Minibinder design against a bacterial polymerase nucleotidyl transferase domain-containing protein

The target is a polymerase nucleotidyl transferase domain-containing protein from bacteria.

Target sequence: MIAPSRIRALSRRIAEEFRPERIILFGSYASGRAREDSDVDLLVVMPFEGKGARKAAEILNRVEPDFPVDVIVRSPRQMRERLASADFFLREVVKKGRVLYEAAHP

Starting binder sequence: SRLRAEIERLYREFGIEATEARHSVRMVAEYLRGEAPAPELIPGSEQARIFEALAEFLLANGLDIDQ

Co-folded model of the target and the binder:
């Protein structure tokens, strides 16, 4: 299993490189049900152009984690719109996820 | 596998990325096993159709398939 300190260090690295609005840990590591072969699951909330999957790949290529990590990228607009439309996946991530990073706004 | 095929179908029909699909399967399976409450869904919405499709898949293939 991946130590919480390594997950936090990854989050800090992503925050430094990409300056997202938010990074949320979700899935089995957030719920305490992680197993030996579980991936670390991160939702990165940030503006981007094109497809979120391409931005997710860019993040992983830049930081090159040495443990299994999945990244989903959603824009702040997508978060607002999909939560307003009762997206059950994103609602679960927000409700049961752990915020690892959140940008300060005046 | 049947799970992998379902994940691919979710992408084709609803544009759901593999990571989201895997977690969605787990969430619906947990509900069907009585381990979590039903999510709030807007009747007739795309999210409700996705939920129903996943429930049908899990009932046909076993509630443990996400494990």
């Amino acid at each position: 299993m991946i130590a919480p300190s390594r997950i936090r260090a990854l989050s800090r690295r992503i925050a430094e490189e990409f300056r997202p609005e938010r990074i949320i840990l979700f899935g089995s590591y957030a719920s305490g049900r992680a197993r030996e072969d579980s991936d670390v699951d991160l939702l990165v909330v940030m503006p981007f152009e094109g497809k979120g999957a391409r931005k997710a790949a860019e993040i992983l290529n830049r930081v090159e984690p040495d443990f299994p990590v999945d990244v989903i990228v959603r824009s702040p607009r997508q978060m607002r719109e999909r939560l307003a439309s009762a997206d059950f996946f994103l609602r679960e991530v927000v409700k049961k996820g752990r915020v690892l990073y959140e940008a300060a706004h005046p | 596998s049947r799970l992998r095929a379902e994940i691919e179908r979710l992408y084709r029909e609803f544009g759901i990325e593999a990571t989201e699909a895997r977690h969605s399967v787990r969430m619906v399976a947990e509900y069907l096993r009585g381990e979590a409450p039903a999510p709030e869904l807007i009747p007739g919405s795309e999210q409700a159709r996705i939920f129903e499709a996943l429930a049908e898949f899990l009932l046909a293939n076993g509630l443990d398939i996400d494990q």

Every structure and every statement about binding here comes from prediction, not measurement.

E17P/S24T: predicted binding deteriorates sharply versus the starting design. The binder's loop residue Glu17 forms a salt bridge with target Arg74, which proline only grazes. In binder helix 2, Thr24 rests on target Phe88 as serine does, but binder Ile42 loses target Ser85 and binder Ile50 loses Phe88. The missing charge pair is a plausible cause, though either replacement could contribute.

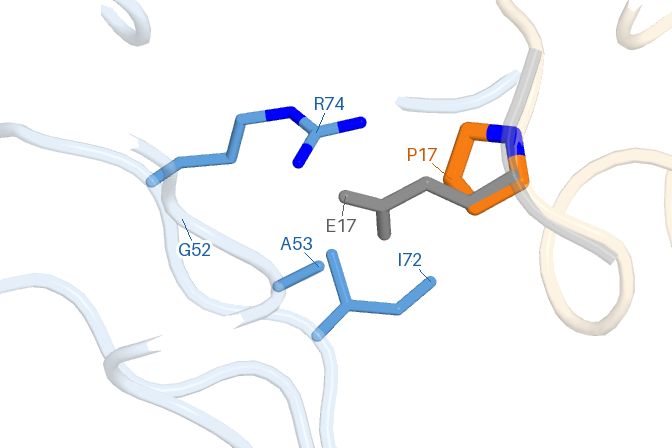
E17P near target Ala53, Ile72 and Arg74, with the old side chain gray, the new one orange and target residues blue. These views use one predicted model apiece and draw its polar contacts as dashes; only those that persist from model to model count as bonds in the text.

Binding under S24G/L54F is predicted to be severely impaired. Beforehand, binder Ser24 sits against target Phe88 and Leu54, in helix 3, just reaches it; afterwards the binder cannot be placed reliably. Glycine may destabilize helix 2, and phenylalanine may crowd its neighbours.

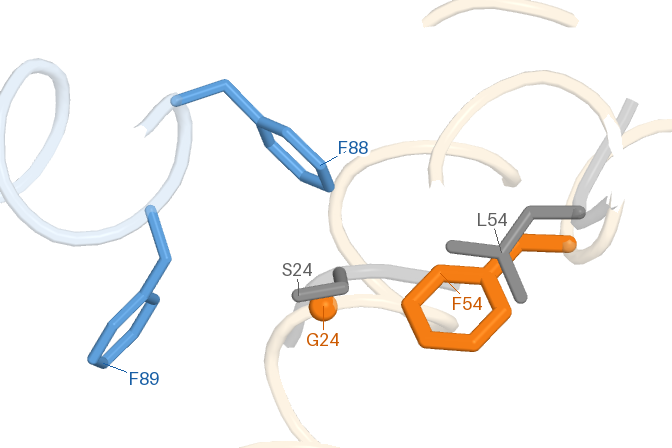
S24G/L54F beside target Phe88 and Phe89.

The prediction for E20R/L41V is much weaker binding. Binder Glu20, in helix 2, pairs with target Arg74 and lies against Phe89, while the binder's loop residue Leu41 contacts target Phe88. The variant has no dependable placement. Arginine might relieve the repulsion between Glu20 and target Asp87, but it would also put a positive charge beside Arg74, probably the greater cost.

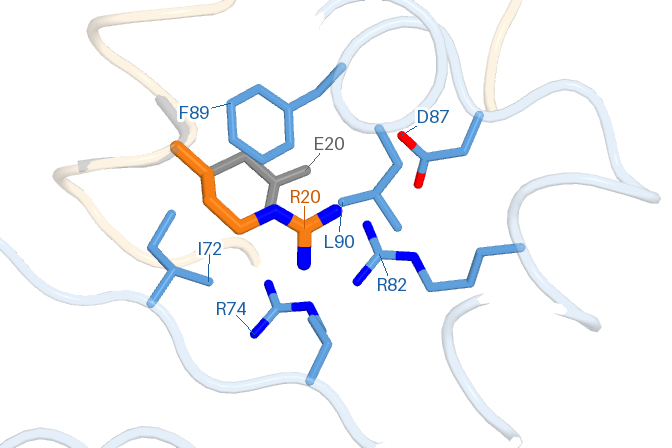
E20R laid onto the earlier design's pose, near target Arg74, Asp87 and Phe89.

With S24L/P39I/E40W built in, the binder is expected to be a looser partner. Leu24 reaches target Phe89 as well as Phe88, and Ile39 keeps the binder loop against Phe88. Trp40 gives up the salt bridge to target Arg91 for a glancing contact. Binder Tyr11 gains a hydrogen bond to target Lys51, while Ile42 leaves target Ser85. The gains apparently do not repay the losses.

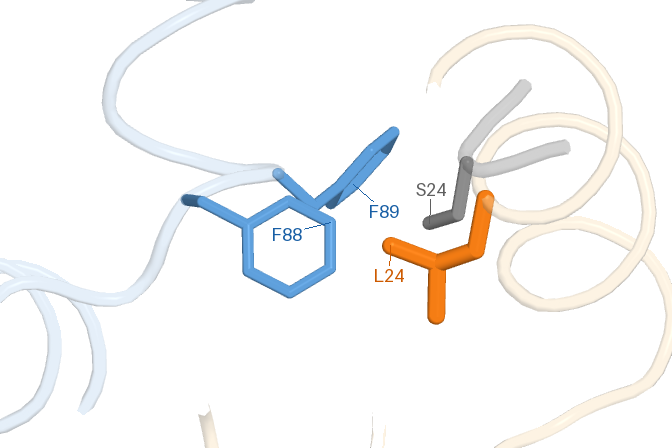
S24L beside target Phe88 and Phe89.

The modelled affinity of E20Q/H23F is far lower than that of the starting design, and no trustworthy complex emerges. Binder His23, in helix 2, ordinarily nestles among target Phe26, Asp41 and Phe89 and hydrogen-bonds to Asp41. Phenylalanine cannot make that bond, and Gln20 cannot form a salt bridge with target Arg74, so two polar anchors are probably weakened together.

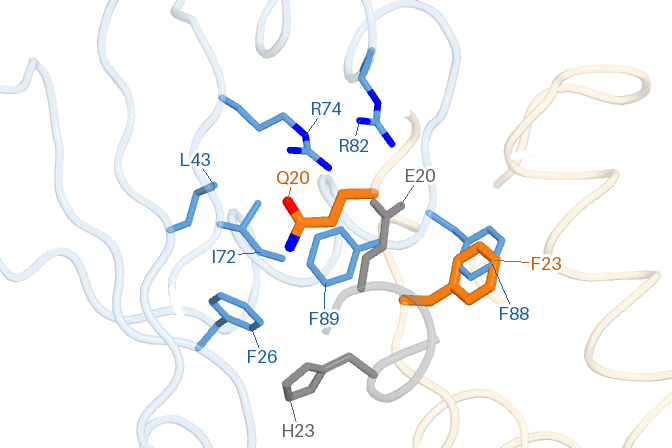
E20Q/H23F laid onto the earlier design's pose, near target Phe26, Arg74 and Phe89.

Between the starting design and A38K/E40P, the better predicted binder is the variant. Binder loop position 38 makes no lasting target contact as alanine or lysine. Pro40 trades the salt bridge with target Arg91 for light contact with Ala86 and Arg91, and binder Phe51 now meets target Phe88. Proline may stiffen the loop in a useful shape, but its effect is not separated from that of Lys38. Both replacements carry forward in the best design so far.

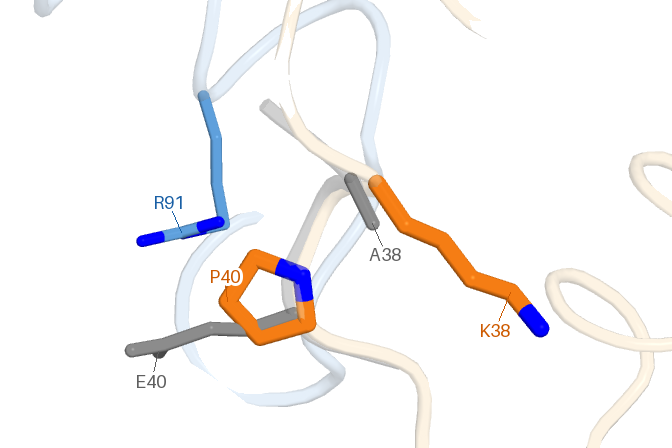
A38K/E40P near target Arg91.

E20R/M27Y/V28T: computed binding falls far below that of the best design so far. Before these helix 2 replacements, binder Glu20 pairs with target Arg74, Met27 touches target Phe88 and Glu92, and Val28 also meets Phe88. The variant's position on the target is uncertain. Charge reversal is again a suspect, along with more polar groups around the Phe88 ring.

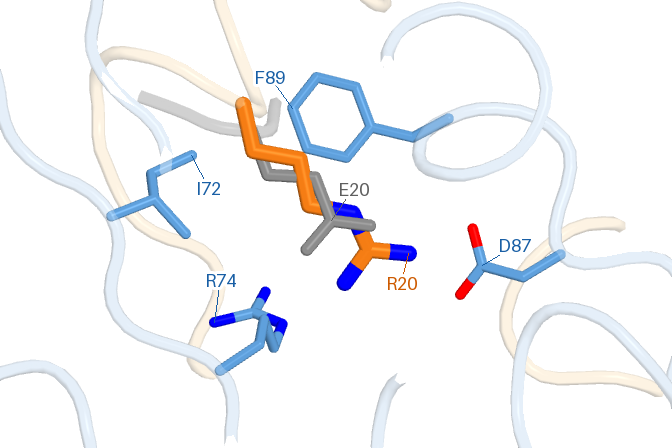
E20R near target Ile72, Arg74, Asp87 and Phe89.

Under E17N/M27D/Q47T, predicted binding is greatly impaired, and the binder finds no reliable seat. Binder Gln47, in helix 3, normally lies against target Asp87 and Phe88 and hydrogen-bonds to the Phe88 backbone, an arrangement threonine may not reproduce. Asn17 also removes the charge facing target Arg74, and Asp27 would bring an acid toward target Glu92 and hydrophobic Phe88.

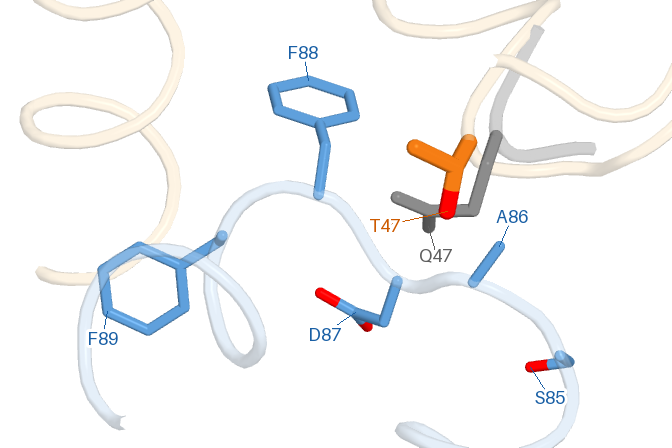
Q47T laid onto the earlier design's pose, near target Ala86, Asp87 and Phe88.

For E17L/M27W/Q47H, the prediction is much poorer binding. Binder Leu17 loses the bridge to target Arg74 and only brushes Ala53. Trp27 meets target Phe89, Glu92 and Val93, and His47 meets target Ser85, Ala86 and Asp87. Neither retains its predecessor's contact with Phe88, and the backbone hydrogen bond is gone. New contacts nearby seem a poor substitute for those with Phe88 and Arg74.

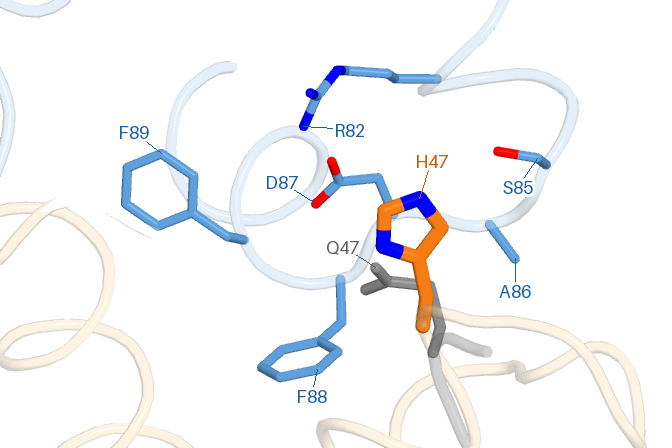
Q47H near target Ser85, Ala86, Asp87 and Phe88.

Introducing E17F/E30P/L54V is expected to make the binder a far looser partner, and its new contacts cannot be assigned. Phe17 cannot keep the salt bridge with target Arg74. Binder Glu30 has no consistent contact in the best design so far and Leu54 only skims target Phe88, but both could matter to the fold: proline in particular tends to disrupt a helix.

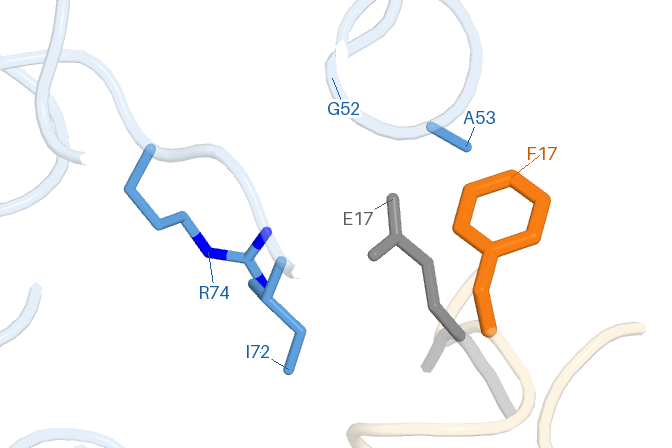
E17F near target Gly52, Ala53, Ile72 and Arg74.

The predicted affinity of S24G/R26K/F51W is much lower than that of the best design so far. Binder Trp51 stays on target Phe88, but Gly24 scarcely reaches the ring and Val28 loses it. Lys26 drops arginine's faint contact with target Glu92. Although binder Glu20 gains a salt bridge with target Arg82, the looser fit of helix 2 around Phe88 may count for more.

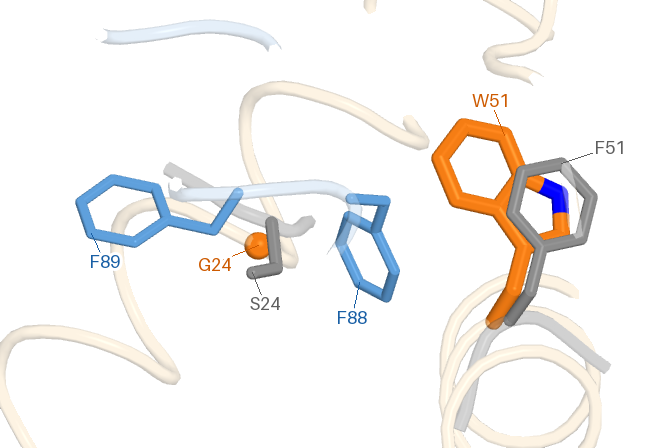
S24G/F51W beside target Phe88 and Phe89.

Of the best design so far and F14Y/P40E/Q47S, neither is clearly the better predicted binder. Binder position 14, in helix 1, stays out of the interface. Glu40 recovers its salt bridge with target Arg91, and Glu20 adds one with target Arg82. Ser47 keeps the hydrogen bond to the target's Phe88 backbone but loses glutamine's packing. Gains and losses may cancel, and Pro40 appears dispensable in this combination. These replacements are not kept.

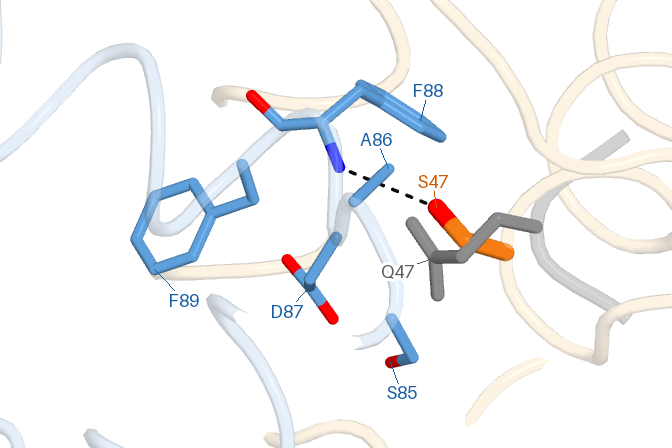
Q47S near target Ala86, Asp87 and Phe88.

P39I/L54S: modelled binding deteriorates steeply. Binder Ile39 contacts target Phe88 as proline does, while Ser54 loses leucine's marginal touch. Binder Phe51 comes off Phe88 and Ile42 off target Ser85, although Glu20 gains a bridge to target Arg82 and Gln47 a hydrogen bond to target Asp87. Leu54 may support the side chains around Phe88 in a way that small, polar serine cannot.

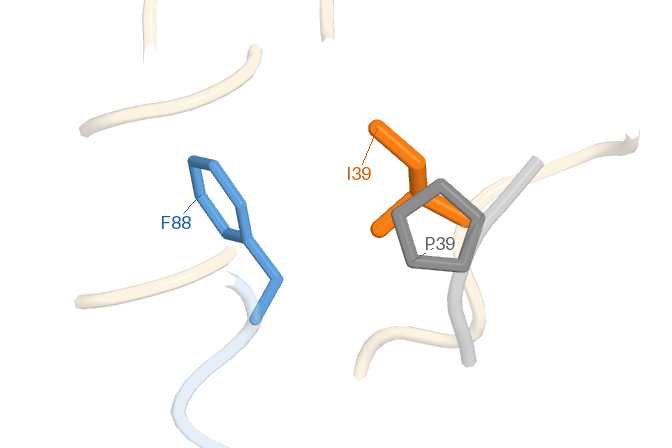
P39I beside target Phe88.

Binding with E17D/S24V is predicted to be heavily impaired. Binder Asp17 retains the salt bridge to target Arg74, and Val24 touches target Phe89 in addition to Phe88; the visible loss is between binder Ile42 and target Ser85. These contacts do not explain so large a drop.

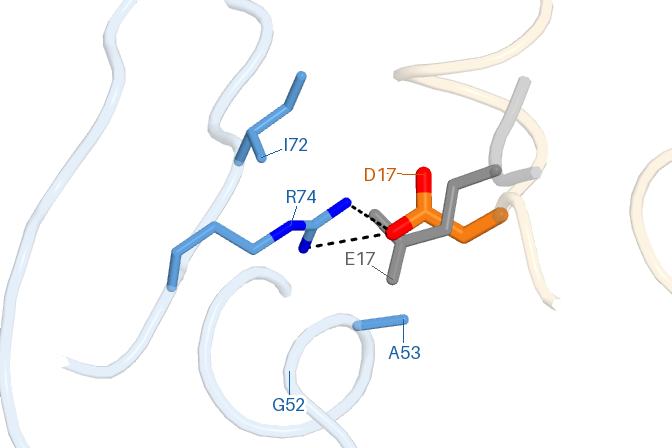
E17D near target Ala53, Ile72 and Arg74.

The computed result for M27L/L54S is far weaker binding. Binder Leu27 keeps methionine's contact with target Glu92 but not with Phe88, and Ser54 also falls out of reach of that ring. Both designs containing L54S fare badly, which fits a supporting role for Leu54, though neither tests it alone.

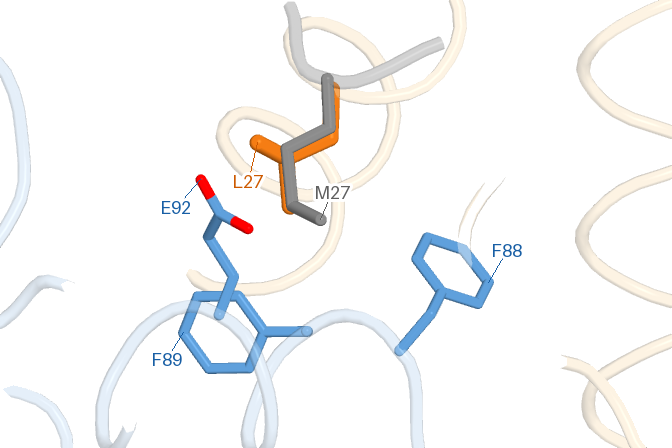
M27L near target Phe88, Phe89 and Glu92.

With R4E/M27I/A60R, the binder is expected to be a tighter partner than the best design so far. Ile27 holds target Phe88 and Glu92 and adds Phe89. Binder Arg26 gains a salt bridge with Glu92, and Glu17 settles against target Ala53. Binder positions 4 and 60, in helices 1 and 3, have no stable target contact before or after. Isoleucine's shape may suit the two rings, but the charge changes could also help indirectly. All three replacements are kept.

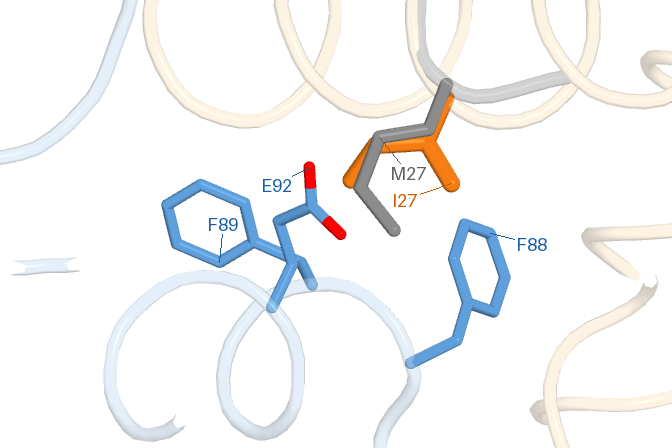
M27I near target Phe88, Phe89 and Glu92.

The best design overall carries R4E/M27I/A38K/E40P/A60R. It is predicted to bind far better than the starting design, with a confidently modelled interface.

Final binder sequence: SRLEAEIERLYREFGIEATEARHSVRIVAEYLRGEAPKPPLIPGSEQARIFEALAEFLLRNGLDIDQ

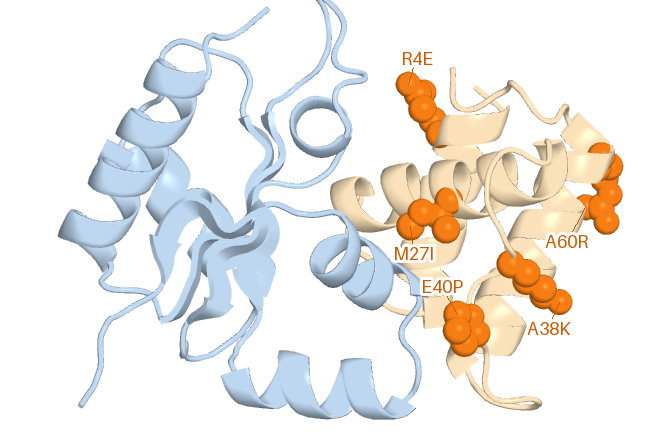
The final complex, with the target pale blue, the binder pale orange and side chains that differ from the start as orange spheres.

The predictions favor a binder that surrounds target Phe88 with mostly hydrophobic side chains: here Ile27, Val28, Pro39, Leu41, Ile50 and Phe51, together with Ser24. They also favor a hydrogen bond from binder position 47 to the Phe88 backbone, which glutamine or serine can supply. Around this centre, the preferred binder offers Glu17 and Glu20 to target Arg74, Arg22 to Asp70, His23 to Asp41 and Arg26 to Glu92, with Ile42 against target Ser85 and Ala86.

Because every design combines replacements, the cautions about single positions are inferences. The predictions favor keeping both glutamates that face target Arg74, serine at binder position 24 and leucine at 54. They disfavor reversing the charge at 20, putting glycine or proline into helix 2, and any side chain at 27 that gives up contact with target Phe88.